The target is Hydrogenase-4 component A from Escherichia coli: MNRFVVAEPLWCTGCNTCLAACSDVHKTQGLQQHPRLALAKTSTITAPVVCHHCEEAPCLQVCPVNAISQRDDAIQLNESLCIGCKLCAVVCPFGAISASGSRPVNAHAQYVFQAEGSLKDGEENAPTQHALLRWEPGVQTVAVKCDLCDFLPEGPACVRACPNQALRLITGDSLQRQMKEKQRLAASWFANGGEDPLSLTQEQR

The starting design is a 64-residue minibinder: HDRYLRSRILRRFSNYENPYQRRAIRAQAREYGLDRLYDLDDPDDYRRAARILADKFYYDYRHR

Structure prediction before any mutation:
Amino acid sequence: MNRFVVAEPLWCTGCNTCLAACSDVHKTQGLQQHPRLALAKTSTITAPVVCHHCEEAPCLQVCPVNAISQRDDAIQLNESLCIGCKLCAVVCPFGAISASGSRPVNAHAQYVFQAEGSLKDGEENAPTQHALLRWEPGVQTVAVKCDLCDFLPEGPACVRACPNQALRLITGDSLQRQMKEKQRLAASWFANGGEDPLSLTQEQR
Amino acid sequence: HDRYLRSRILRRFSNYENPYQRRAIRAQAREYGLDRLYDLDDPDDYRRAARILADKFYYDYRHR
Repeated sequence: MNRFVVAEPLWCTGCNTCLAACSDVHKTQGLQQHPRLALAKTSTITAPVVCHHCEEAPCLQVCPVNAISQRDDAIQLNESLCIGCKLCAVVCPFGAISASGSRPVNAHAQYVFQAEGSLKDGEENAPTQHALLRWEPGVQTVAVKCDLCDFLPEGPACVRACPNQALRLITGDSLQRQMKEKQRLAASWFANGGEDPLSLTQEQR
Repeated sequence: HDRYLRSRILRRFSNYENPYQRRAIRAQAREYGLDRLYDLDDPDDYRRAARILADKFYYDYRHR
């Protein structure tokens, strides 16, 4: 089971501390400093949205250059392989992949598309700029997503930095342990005449 | 030296059988106005739009 960070919206105050922490540790590591999570705001709640490292990841399936792969129970992105096509951002069901970058050098004069008629005749691909495709050459885009701060032995910076502890790292082992503990407590209900195990336990903050 | 990069991008973008690929490519094609030239629900027109997008992103990558 893949690892991922989850947010509790009831504890989030919208302070942006997690975004700043994410940017800072990645900048210090020499990686893209754009935050790898986003603060979603509705009329009633605010919560960070983070990549869920999906088991059947749509972003992995659409990446044409295999920059996205499954490693160490996570979905990881190799930014150096990214060609900036934004397909992963389009298909992410959580909007957790950012497609941001800087203006490309020398893109304007060399940025043309081949005309449709030329393509149909089997001619060599040459860039041409079609009249209906007159857009500014985009900024160079590099996809940015959560990597669980795997370069940090102490774990994800967003989890550690949240002043209200609204973020938690979920692992396969942690979920399996929680399920086994609930099963063990449920079995003890039969021995105790059905006493609710949750009334016997109080979690500390 | 990656002499297969352009063709790899084109093959992946042209994969009409993958529903995630179709959705992603249609969205990018609409962003660039290719839906004014091509019927993105027609497989042949889809592949023409996908080729244009593949050429665009390949050339952007070469100039990074």

The site centres on target Pro64, Ile83, Cys85 and Leu87, a largely nonpolar patch covered by the binder's three helices. Every structure, gain, loss and tie here is computed rather than measured. Each round makes swaps in the reference, the best binder so far, which only an improvement replaces.

Q: Binder Tyr61 rests on target Ile83, and terminal Arg64 grazes Gln140. Should Y61M/R64Q be considered a downgrade?

A: Yes, a predicted downgrade. No reliable pose emerges, so contacts cannot explain the loss.

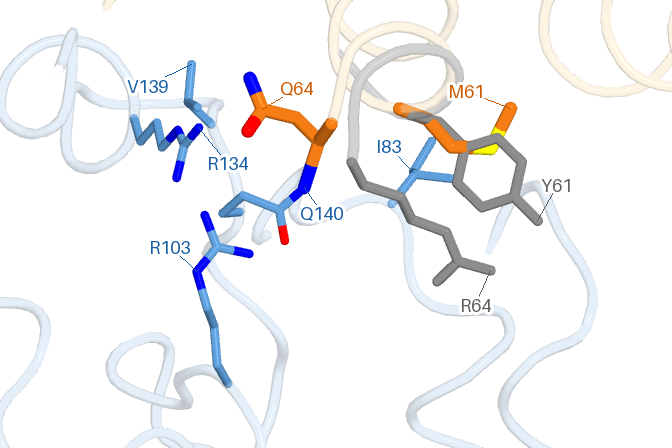
Y61M/R64Q near target Ile83 and Gln140, with old side chains gray, new ones orange and target residues blue. These views use one predicted model apiece and draw its polar contacts as dashes; the description keeps to bonds found in a majority of the models.

Q: Binder Tyr32 in helix 2 brushes target Leu132 and Leu133, while Asp60 in helix 3 lacks a steady partner. Will Y32H/D60M bind worse?

A: No, it is predicted to bind better, and becomes the reference. His32 meets target Leu132, and Met60 lies against Trp135. Trading a carboxylate for a greasy side chain beside an indole plausibly helps, though neither swap is isolated.

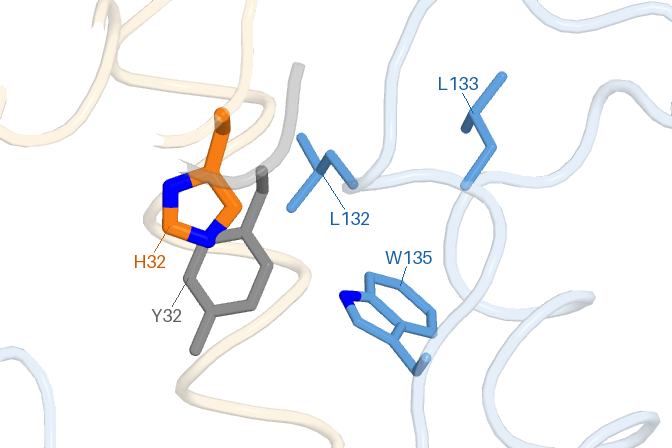
Y32H beside target Leu132, Leu133 and Trp135.

Q: Binder Tyr20 in helix 2 covers target Pro58 and Gln61, and loop residue Leu34 touches His130. Suppose we swap in Y20V/L34Y. Is that an upgrade?

A: No, a large predicted downgrade. Without a trustworthy pose we can only speculate: valine may suit the helix poorly, or tyrosine may crowd the loop.

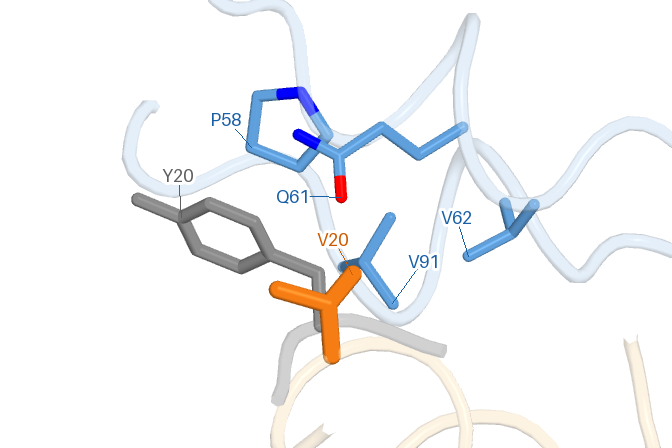
Y20V near target Pro58 and Gln61.

Q: In binder helix 3, Lys56 touches target Leu132 and Tyr59 touches Val112. Does K56N/Y59W raise binding?

A: It doesn't; predicted binding is flat. Asn56 hydrogen-bonds to target Trp135, and Trp59 spreads along Ala107 to Tyr111. Packing lost at target Val62 and Pro64 may offset this.

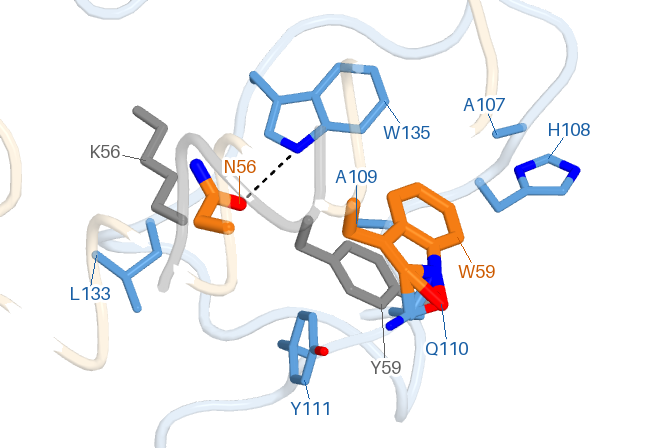
K56N/Y59W with target Ala107 to Tyr111 and Trp135.

Q: Binder Gly33 grazes target His130, Leu34 leans on it, and Phe57 covers target Gly84 and Cys85. Does G33T/L34I/F57H strengthen the hold?

A: No, modelled binding weakens. The binder shifts: Thr33 bonds to target Leu132's backbone and His57 meets Cys85 and Trp135, but Ile34 disengages and Ile25 leaves target Leu87. Lost nonpolar packing may outweigh the gains.

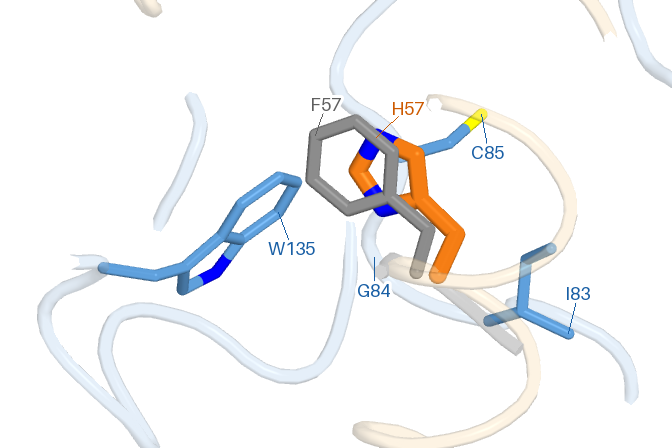
F57H beside target Gly84, Cys85 and Trp135.

Q: Binder Tyr20 lies on target Pro58 and Gln61, and Arg23 skims Val90 and Val91. How does Y20Q/R23Y alter the interaction?

A: Its predicted strength is essentially unaltered. Gln20 keeps target Pro58 and Tyr23 settles on Val90, so one ring may compensate for the other.

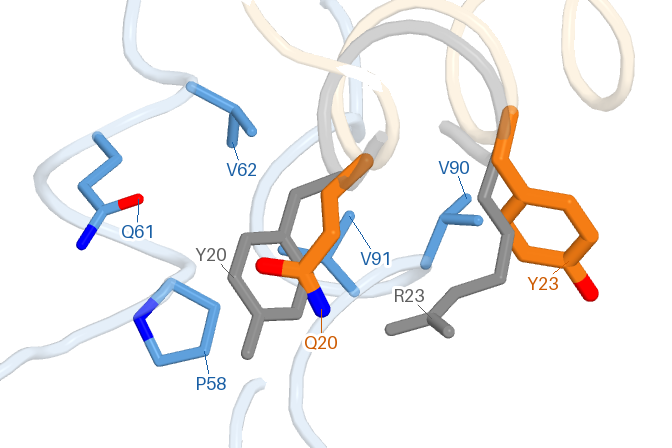
Y20Q/R23Y near target Pro58, Gln61 and Val90.

Q: In binder helix 2, Gln21 contacts target Val62 and His32 contacts Leu132. Should Q21V/H32L count as a downgrade?

A: No, a predicted upgrade, and the new reference. In a shifted pose, Leu32 reaches target Leu133 while Val21 only brushes target Gln61 and Val62. Less polar side chains probably suit these surfaces, though the credit cannot be divided.

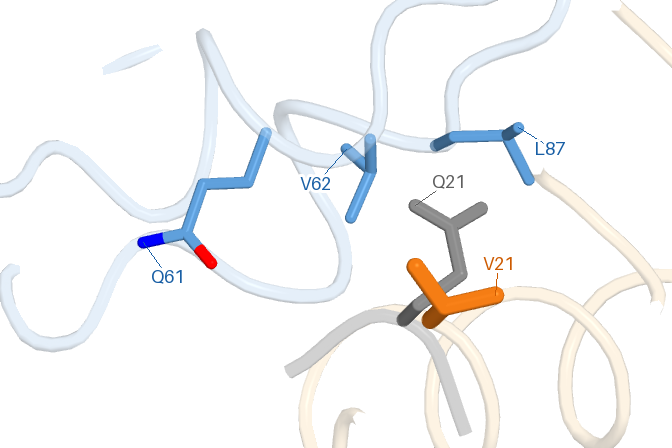
Q21V beside target Gln61, Val62 and Leu87.

Q: Binder Gln28 touches target Leu87 and bonds to Cys85's backbone, Lys56 bonds to Leu133's backbone, and binder Arg64 rests on Leu81. Will Q28M/K56E/R64Q bind worse?

A: No, slightly better by prediction, and all three carry forward. The pose shifts, with Met28 bridging target Leu87 and Leu132, Glu56 against Leu133, and Gln64 against Trp135 and Gln140. Added packing may just repay the surrendered hydrogen bonds.

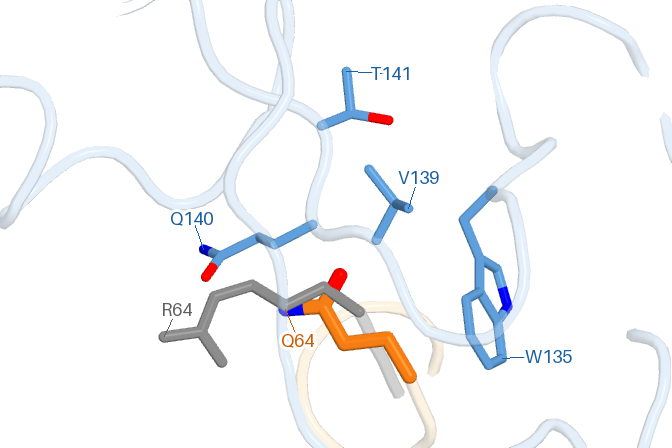
R64Q with target Trp135 and Gln140.

Q: Binder Val21 touches target Val62, loop residue Arg36 has no regular partner, and binder Gln64 touches Trp135 and Gln140. Would V21G/R36G/Q64R be an upgrade?

A: No, a steep computed downgrade. The binder moves, Gly21 and Arg64 make only glancing contacts, and Gly36 stays unengaged. Glycine removes packing surface and may also loosen helix 2.

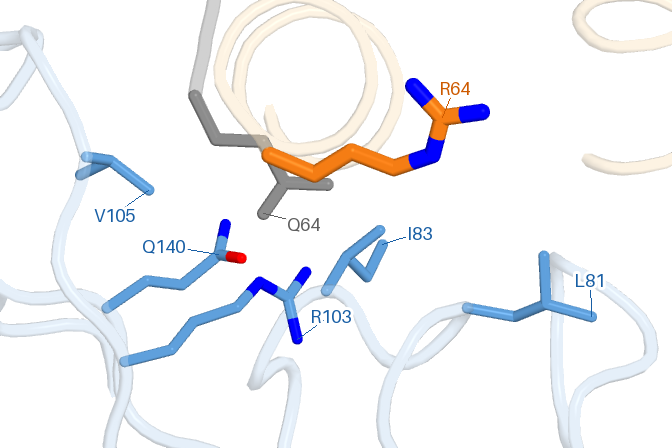
Q64R near target Leu81, Arg103 and Gln140.

Q: Binder Met28 spans target Leu87 and Leu132, and binder Tyr61 sits on Ile83. Does M28V/Y61M raise binding?

A: It doesn't; it lowers predicted binding sharply. The binder docks differently, with Val28 disengaged and Met61 over at target Trp189 and Leu198. Valine may be too short to bridge, but Y61M also appeared in the first round's loss.

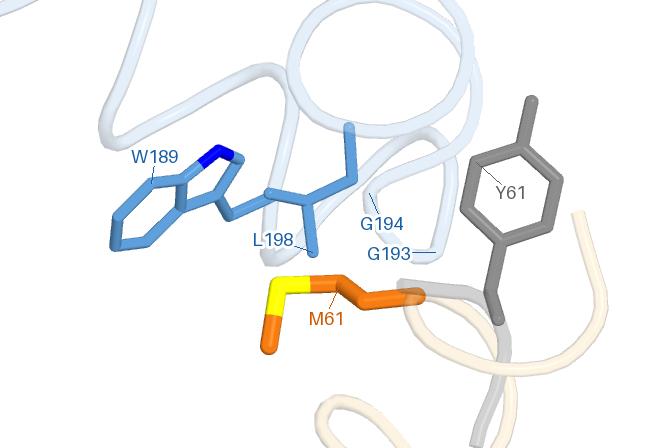
Y61M with target Trp189, Gly194 and Leu198.

Q: Binder Phe57 contacts target Cys85 and Leu133, and binder Met60 contacts Trp135. Does F57M/M60N strengthen the hold?

A: No, modelled binding stays roughly where it was. Met57 keeps both partners, and Asn60 touches and hydrogen-bonds to target Trp135. Each apparently covers its predecessor's role.

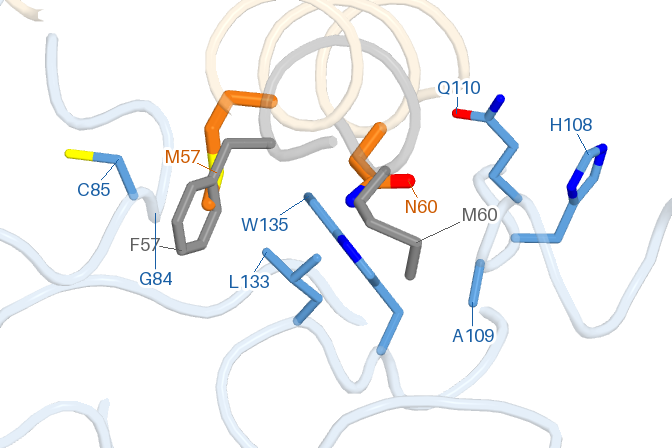
F57M/M60N beside target Cys85, Leu133 and Trp135.

Q: Binder Tyr20 still covers target Pro58 and Gln61, while Arg23 grazes Val91. How does Y20L/R23V alter the interaction?

A: The computed interaction is about as strong. Leu20 retains both contacts and Val23 has no stable one, suggesting that neither the ring nor the arginine is essential.

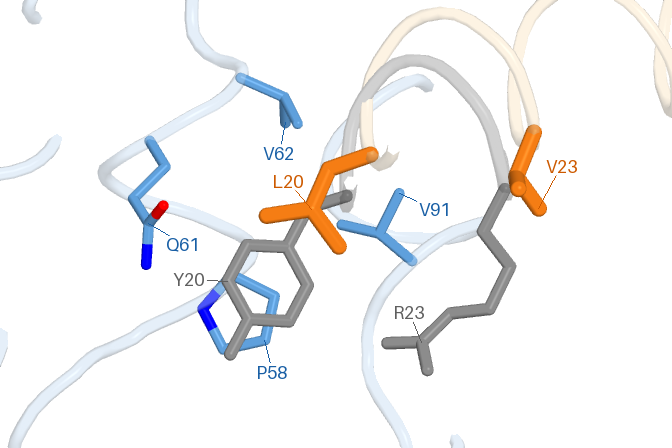
Y20L/R23V near target Pro58, Gln61 and Val91.

Q: Binder loop residue Glu17 is unengaged, Arg23 skims target Val91, and binder Met60 meets Trp135. Is E17S/R23Y/M60N a downgrade?

A: No, essentially a lateral move in the predictions. Ser17 remains free, Tyr23 brushes target Val90 and Val91, and Asn60 keeps Trp135. Binder positions 17 and 23 look peripheral.

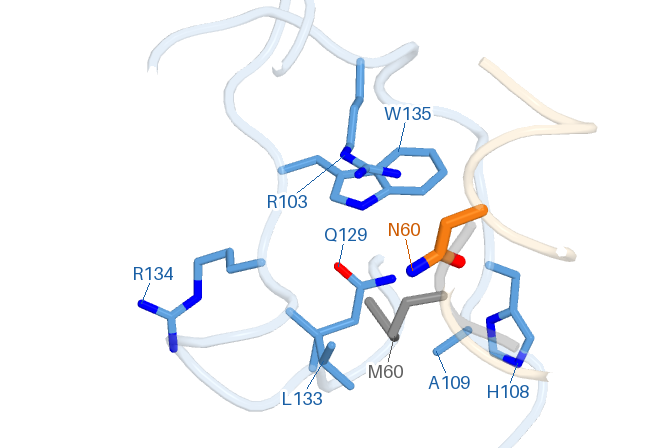
M60N with target Leu133, Arg134 and Trp135.

Q: Binder Phe57 rests on target Cys85 and Leu133, and binder Tyr61 on Ile83. Will F57Y/Y61N bind worse?

A: No, it is expected to bind about equally. The pose shifts, and both newcomers bond to target backbone, Tyr57 at Cys85 and Asn61 at Ile83 and Leu132 to Arg134. Burying polar groups, and parting binder Met28 from Leu87, may cancel the benefit.

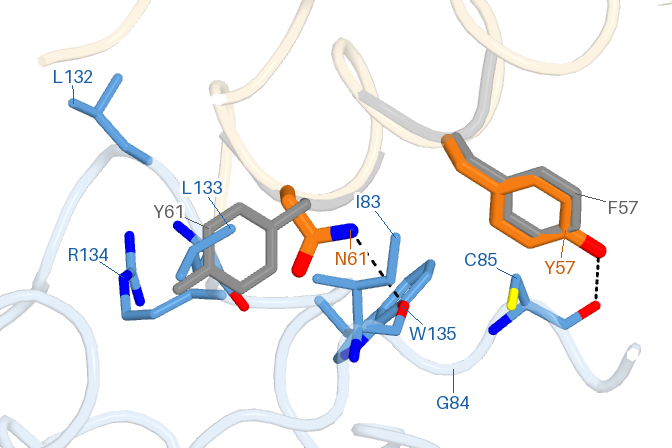
F57Y/Y61N among target Ile83, Cys85 and Leu132 to Trp135.

Q: Binder Glu56 touches target Leu133, and binder Met60 touches Trp135. Suppose we swap in E56R/M60N. Is that an upgrade?

A: No, a large predicted downgrade. Asn60 holds target Trp135, but Arg56 finds no steady partner, and the shifted binder loses packing at target Pro64 and Leu87. M60N was tolerated in other combinations, so suspicion falls on arginine, although lysine's earlier showing argues against charge alone.

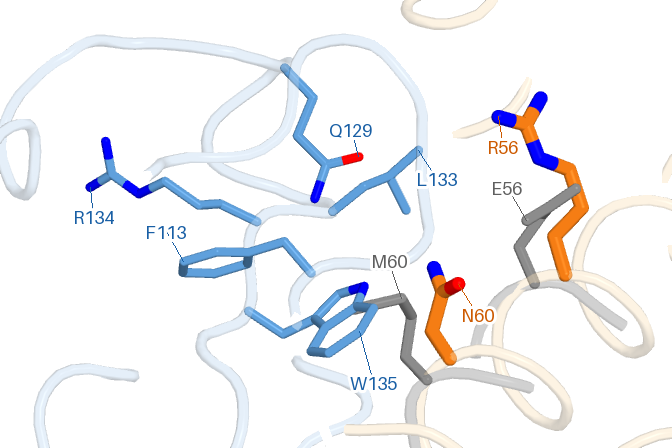
E56R/M60N near target Leu133, Arg134 and Trp135.

The best design comes from round eight, carries Q21V/Q28M/Y32L/K56E/D60M/R64Q, and is predicted to bind far better than the start, with moderate confidence in its interface: HDRYLRSRILRRFSNYENPYVRRAIRAMARELGLDRLYDLDDPDDYRRAARILADEFYYMYRHQ

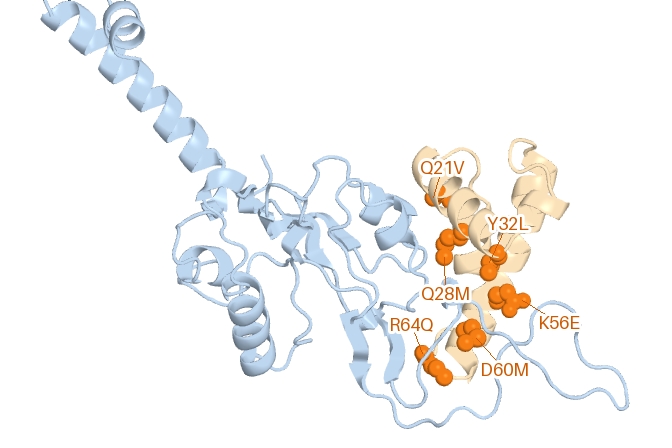
The final complex, target pale blue and binder pale orange, with swapped side chains as orange spheres.

The predictions favor a nonpolar core, with binder Ile9, Phe13, Ala24 and Ile25 over target Pro64, Ile83 and Leu87, beside binder Arg12's hydrogen bonds to target backbone. They favor extending it with hydrophobic side chains at binder positions 21, 28 and 32, toward target Val62, Leu132 and Leu133. Further along the binder, they favor Glu56, phenylalanine or methionine at 57, methionine or asparagine at 60 against target Trp135, a residue at 61 that holds Ile83, and Gln64. Binder positions 17 and 23 appear permissive.

Because the swaps come in groups, the warnings are tentative: the predictions disfavor combinations bringing glycine to 21 and 36, valine to 20 or 28, a replacement for Leu34, arginine to 56 or methionine to 61. New contacts at the rim seem to buy little when the central packing gives way.